Interviewer: The target is a restriction endonuclease from the Terrabacteria group: MLNLHPQNAYQFYRAFILQSSQKKAKIYKTYGFTMQGSVSSKDWEVFAAILLNDRANSMGGADLMHYEVKSAVIGGNFEYQYHRHQGLTKLANDQAVDHIFVARNEAYTQIEVWLVPRVKLQTTFDRWLPELQKNYQTADRQRFRRSVTYSFVKTQGILLLNITAGKLAYAPTSIAPMD

The starting minibinder is: GDDDDDDEDEDDRRRRERRALRLLRSLYSADDPEDRLALKLFDAFEEAQARGESYLNIDYEAVFAQ

A model of the two together, with the target as the first chain:
């Protein structure tokens, strides 16, 4: 049984993701700029950590002790990057944990949080391993980037939280775990 | 952005994050009741930064209980 803390995650979301983006947008609108992408990956890591009652992984590897966290726009792609010197270790660490995917709209009024168990990503990571190894044999500075699609996450994942129009729409406090 | 190279020094990244946090905090008002929780979160974040600690290790239950 996976225990979730949606009310605490929602309080962080309202105070630091939604209000933060709205306050910045008012200032940037005055100068003719947009605020697309103003919520950092770290903000989504904190959001996920609060929801899952997890914490930073001080030993390296995944973002949290038990999860990797990725974010993208709804319908978009979730990006993974593997560096030349640490990429094989990072890929191994990504295979050892479940993954949290946060999909949002541009205004941050619609948020979906998905859990994809590591076993569902095994085929993806098995494919990426030889591609990663080959990438750094031929080019010293070519970055290795791969993605997981929103469609895959929606098909293979478990919805943990849904915010619509800035309010909780689906907020279970427990979910039966998958393998 | 232009300054987000993968080889960026960790101390420079932390300084940029600290400055960004202070600028964002300046948009919140203690006179606005709706901003009150956000200001408590900013206090916790600034304390963590001052000690070189991760935001992910903050006791959020304690922060939200106030």
């Amino acid at each position: 049984m996976l225990n979730l803390h949606p009310q605490n995650a929602y309080q962080f979301y309202r105070a630091f993701i939604l209000q933060s983006s709205q306050k910045k947008a008012k200032i940037y609108k005055t100068y003719g700029f947009t605020m697309q992408g103003s919520v950092s990956s770290k903000d989504w890591e904190v959001f996920a950590a609060i929801l899952l009652n997890d914490r930073a992984n001080s030993m390296g590897g995944a973002d949290l002790m038990h999860y990797e966290v990725k974010s993208a726009v709804i319908g978009g792609n979730f990006e993974y990057q593997y560096h030349r010197h640490q990429g094989l270790t990072k890929l191994a660490n990504d295979q050892a944990v479940d993954h949290i995917f946060v999909a949002r709209n541009e205004a941050y009024t619609q948020i979906e949080v998905w859990l994809v168990p590591r076993v569902k990503l095994q085929t993806t990571f098995d494919r990426w391993l030889p591609e990663l190894q080959k990438n750094y044999q031929t080019a010293d500075r070519q970055r290795f980037r791969r993605s997981v699609t929103y469609s895959f996450v929606k098909t293979q994942g478990i919805l943990l939280l849904n915010i619509t129009a800035g309010k909780l729409a689906y907020a279970p406090t427990s979910i039966a775990p998958m393998d | 952005g232009d300054d987000d190279d993968d080889d960026e020094d960790e101390d420079d990244r932390r300084r940029r994050e600290r400055r960004a946090l202070r600028l964002l905090r300046s948009l919140y008002s203690a006179d606005d009741p709706e901003d009150r929780l956000a200001l408590k979160l900013f206090d916790a974040f600034e304390e963590a930064q001052a000690r070189g600690e991760s935001y992910l290790n903050i006791d959020y239950e304690a922060v939200f209980a106030q």

How does it sit?

Designer: Its second, third and fourth helices and nearby loops cover a mostly helical patch, including the target's hydrophobic Phe12, Phe16, Val46 and Ile50. Binder Glu34 and Asp35 form salt bridges with target Arg14 and Lys23. All structures and binding changes here are computed, with no measurement to confirm them.

Interviewer: What about Asn57Ser, in a binder loop?

Designer: Asn57 rests against target Arg55. The replacement is predicted to be tolerated, with no gain, so the incumbent stays. Serine only grazes target Ser58, suggesting the old contact contributes little.

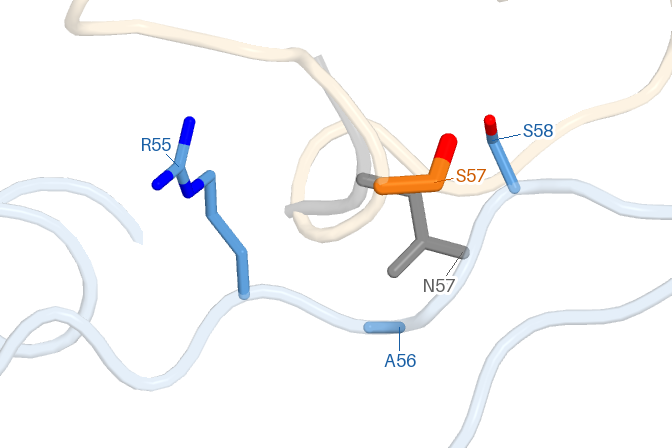
Asn57Ser near target Arg55, Ala56 and Ser58, with the old side chain gray, the new orange and the target blue. Only one of the repeated predictions is pictured each time, with dashes for its possible hydrogen bonds; some don't hold up in repeat predictions, and the text doesn't count them.

Interviewer: Ala38Gln with Glu61Leu?

Designer: Ala38, in helix three, meets target Ala15; Glu61, in helix four, brushes target His5 and Asn8. Predicted affinity falls, and both are dropped. The variant cannot be placed reliably. Glutamine might crowd Ala15, but either replacement could be responsible.

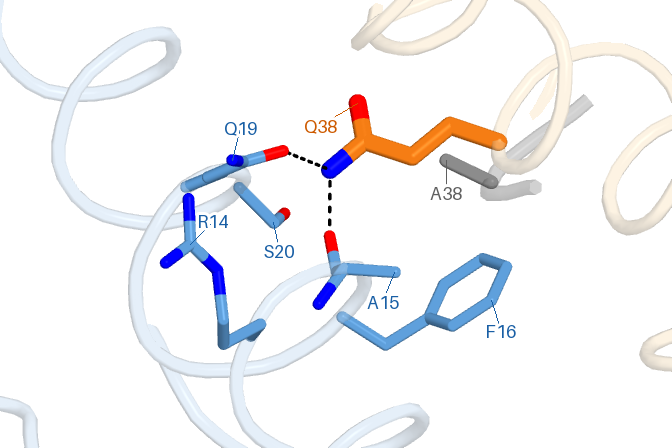
Ala38Gln near target Arg14, Ala15 and Phe16.

Interviewer: And Phe45Ile, in helix three?

Designer: Phe45 lies against target Phe16. The modelled interaction is about as strong, so the incumbent stands. Isoleucine still reaches Phe16, so a ring seems optional.

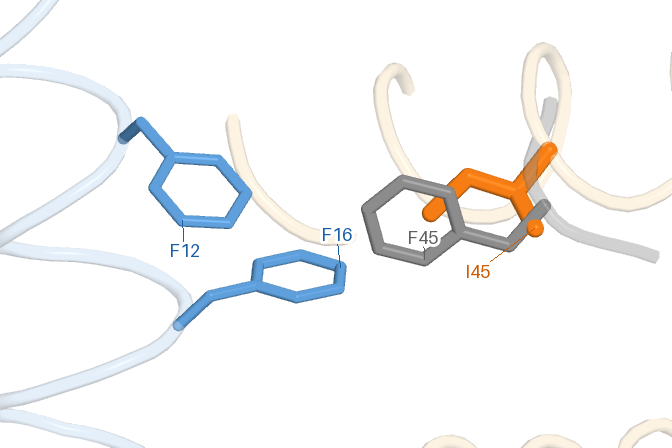
Phe45Ile beside target Phe12 and Phe16.

Interviewer: What of Ala38Glu with Leu56Thr?

Designer: Ala38 faces target Ala15, while the loop residue Leu56 touches target Glu45, Val46, Ala56 and Leu64. The pair underperforms in silico and is discarded. No trustworthy pose emerges. Position 38 may lack room, though losing leucine's hydrophobic surface could also matter.

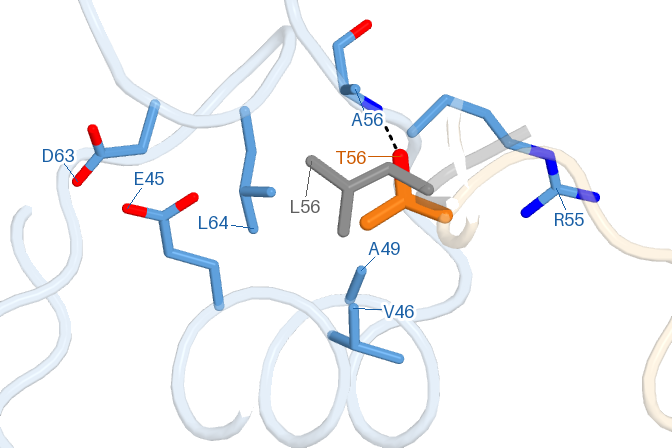
Leu56Thr near target Glu45, Val46, Ala56 and Leu64.

Interviewer: Glu61Leu with Phe64Tyr?

Designer: In helix four, Glu61 skims target His5 and Asn8, and Phe64 leans on target Asn8 and Gln11. This is predicted to be damaging, so neither stays. The pose is again uncertain. Glu61Leu appears in two setbacks, making it suspect, but never appears alone.

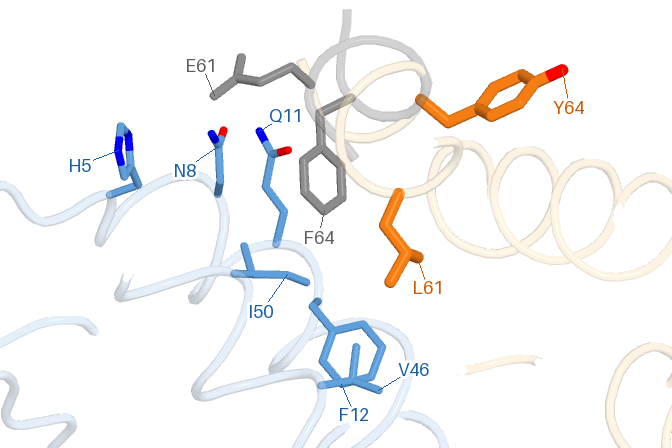
Phe64Tyr and Glu61Leu near target His5, Asn8 and Gln11.

Interviewer: How does Phe42Met fare?

Designer: Phe42, in helix three, contacts target Phe16. Predicted affinity holds steady, and the incumbent remains. Flexible, nonpolar methionine keeps that contact, apparently standing in for the ring.

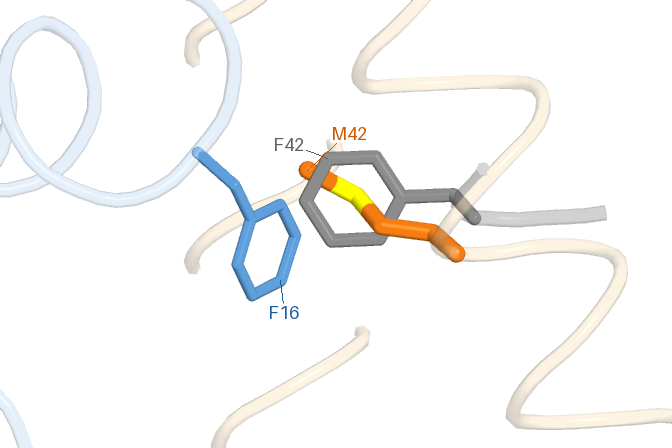
Phe42Met beside target Phe16.

Interviewer: And Leu41Ile, on the same helix?

Designer: Leu41 touches target Phe12. The modelled interaction gets stronger, making this the incumbent. Isoleucine reaches both Phe12 and Phe16 of the target; branching closer to the backbone probably fits it between their rings.

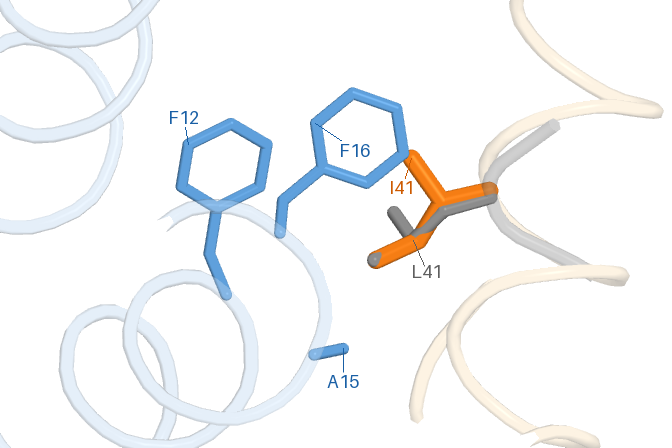
Leu41Ile beside target Phe12, Ala15 and Phe16.

Interviewer: What does Arg36Gln do?

Designer: Arg36, in helix three, has no lasting target contact. The variant outperforms in silico and is carried forward. Glutamine has none either, but neighbouring Asp35 gains a hydrogen bond to target Gln19. Any benefit is presumably indirect.

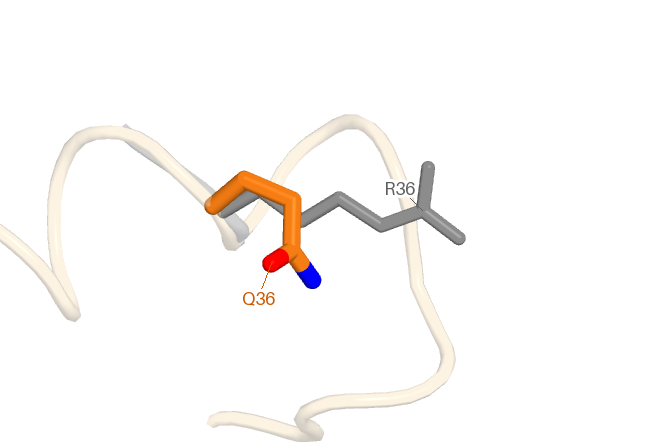
Arg36Gln, with no target residue close enough to draw.

Interviewer: Asp35Glu with Tyr60Trp?

Designer: Asp35 bonds with target Gln19 and Lys23; Tyr60, in helix four, covers target Val46 and Ile50. Predicted affinity rises, and both join the incumbent. Glutamate keeps only the Lys23 salt bridge, tryptophan adds target Phe12 to tyrosine's contacts, and binder Glu61 gains a hydrogen bond to target Asn8. The larger ring plausibly buries more hydrophobic surface, but the credit cannot be divided.

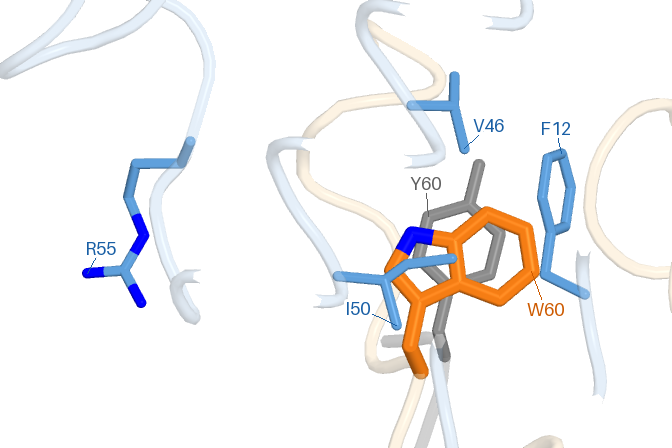
Tyr60Trp against target Phe12, Val46 and Ile50.

Interviewer: What about Gly1Ala with Tyr28Trp?

Designer: Gly1 makes no consistent contact. Tyr28, in the loop after helix two, lies along target Gln19, Ser20 and Lys23, hydrogen-bonding to Ser20's backbone. This is expected to be a much weaker binder and is set aside. Tryptophan keeps those neighbours without the bond, and binder Leu24 and Glu61 lose contacts with target Ser20 and Asn8. Its bulk may shift the fit, though the alanine, still making no contact, cannot be excluded.

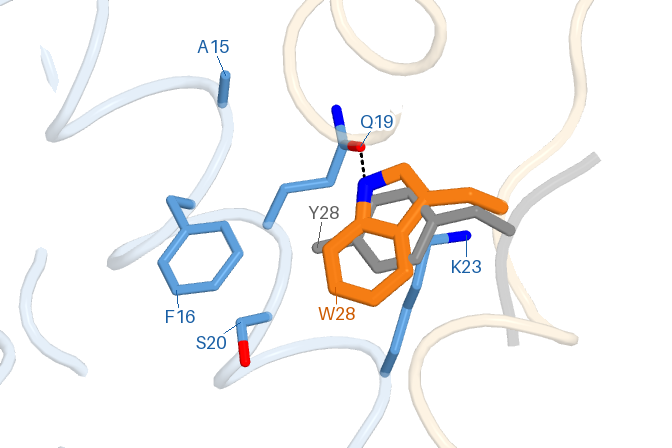
Tyr28Trp near target Gln19, Ser20 and Lys23.

Interviewer: Leu37Val, in helix three?

Designer: Leu37 touches target Gln11 and Ala15. The replacement is predicted to be neutral and is not adopted. Valine retains only Ala15, hinting that reaching Gln11 is dispensable.

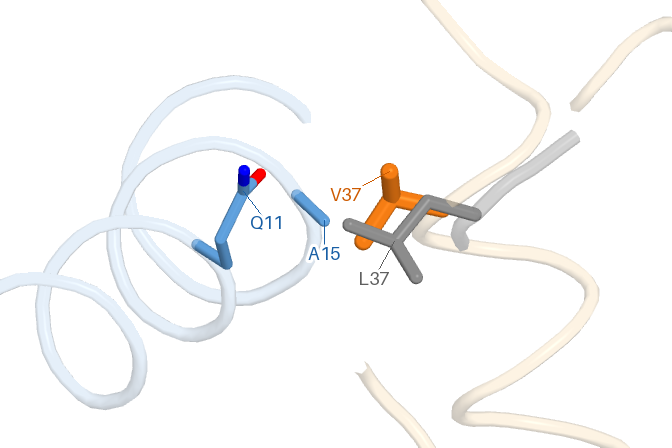
Leu37Val beside target Gln11 and Ala15.

Interviewer: And Asp2Asn?

Designer: Asp2, at the binder's tip, has no regular target partner. Predicted affinity is about level, leaving the incumbent in place. Asparagine finds no partner either, so this charge seems unimportant.

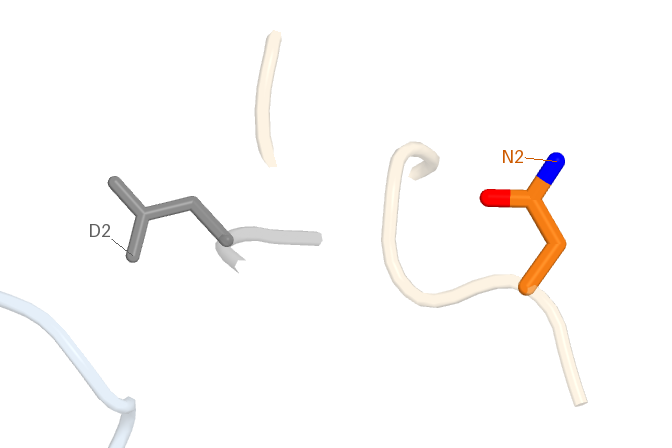
Asp2Asn, with the old binder laid onto the new pose and no target residue close enough to draw.

Interviewer: Tyr28Phe with Leu56Ala?

Designer: Tyr28 still lines target Gln19, Ser20 and Lys23, bonding to Ser20's backbone; Leu56 now touches target Glu45 and Val46. The pair is predicted to be advantageous and becomes the incumbent. Phenylalanine keeps the same neighbours without that bond, so the hydroxyl looks expendable. The new alanine meets the target's own Ala56, and binder Asn57 settles against target Arg55. A smaller residue may let that loop approach, but neither replacement is isolated.

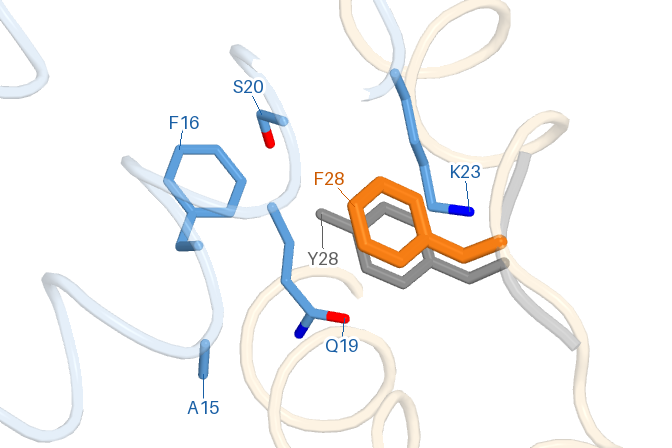
Tyr28Phe near target Gln19, Ser20 and Lys23.

Interviewer: How about Leu37Tyr?

Designer: Leu37 now rests on target Ala15. The modelled interaction gets far weaker, so leucine stays. Tyrosine also touches Ala15, so the contacts leave this unexplained. Since valine is tolerated, the ring may be too bulky.

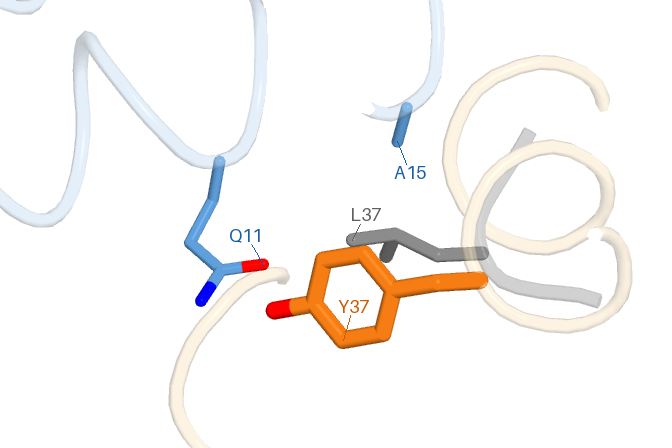
Leu37Tyr beside target Gln11 and Ala15.

Interviewer: Asp6Glu with Tyr55Gln?

Designer: Asp6, in helix one, lacks a stable target contact, and the loop residue Tyr55 grazes target Val46. The variant performs comparably in silico and is not kept. Glutamate stays unengaged and glutamine merely brushes target Lys42 and Val46, so both positions look peripheral.

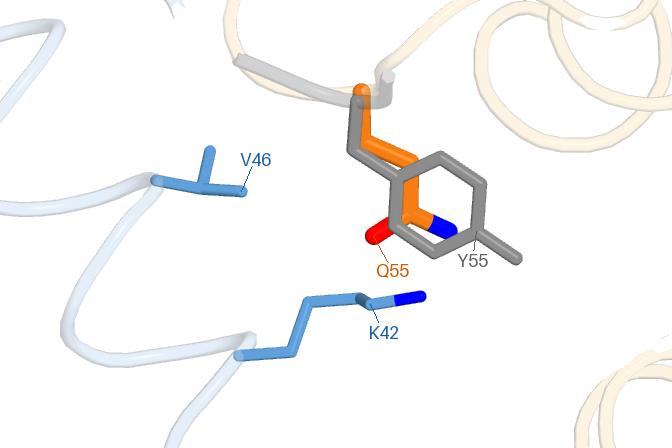
Tyr55Gln near target Lys42 and Val46.

Interviewer: And Phe28Glu?

Designer: Phe28 lies along target Gln19, Ser20 and Lys23. Predicted affinity falls sharply, and phenylalanine stays. The variant has no dependable pose. Despite the nearby lysine, a charge apparently cannot substitute for the ring's broad nonpolar face.

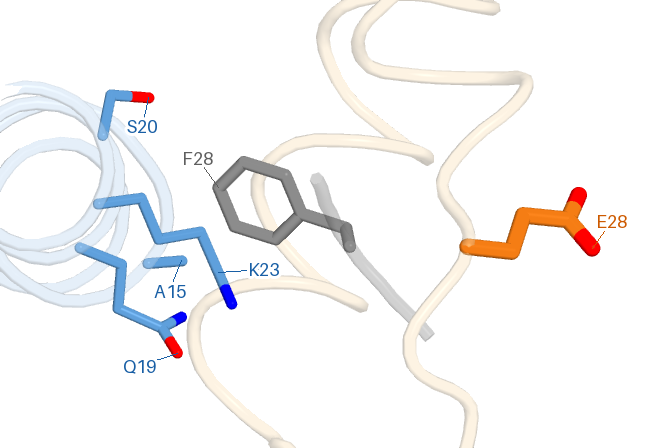
Phe28Glu, laid onto the earlier design's pose, near target Gln19, Ser20 and Lys23.

Interviewer: Which design comes out best?

Designer: The one from round thirteen, carrying Tyr28Phe, Asp35Glu, Arg36Gln, Leu41Ile, Leu56Ala and Tyr60Trp. Its interface is modelled with confidence, and it is expected to be a much stronger binder than the start.

Its sequence is: GDDDDDDEDEDDRRRRERRALRLLRSLFSADDPEEQLALKIFDAFEEAQARGESYANIDWEAVFAQ

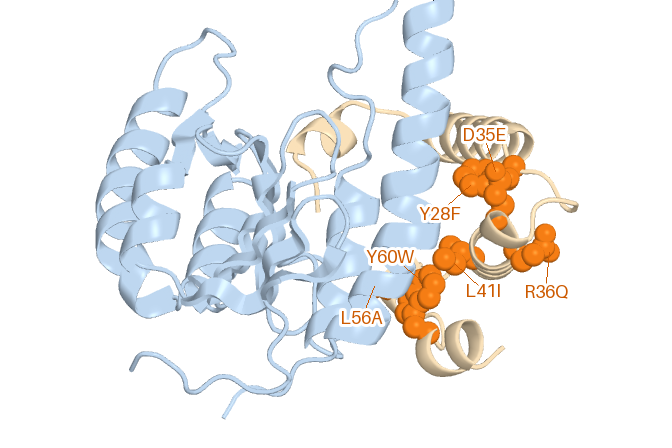
The final complex, target pale blue and binder pale orange, with side chains that differ from the start as orange spheres.

Interviewer: What does this target want from a binder?

Designer: The predictions favor hydrophobic cover for target Phe12 and Phe16, supplied by binder Ile41, Phe42, Phe45, Trp60 and Phe64, with the last two also reaching target Ile50. Methionine at 42 or isoleucine at 45 is tolerated. Position 28 suits a phenylalanine-sized ring, and 37 a modest aliphatic side chain.

Around that core, the best model has an acid at 35 for target Lys23, Glu61 bonding to target Asn8, glutamine at 36 and alanine at 56.

The predictions argue against glutamate at 28 and tyrosine at 37. Tryptophan at 28, larger polar residues at 38, threonine at 56, leucine at 61 and tyrosine at 64 also warrant caution, though each loses ground only alongside another replacement.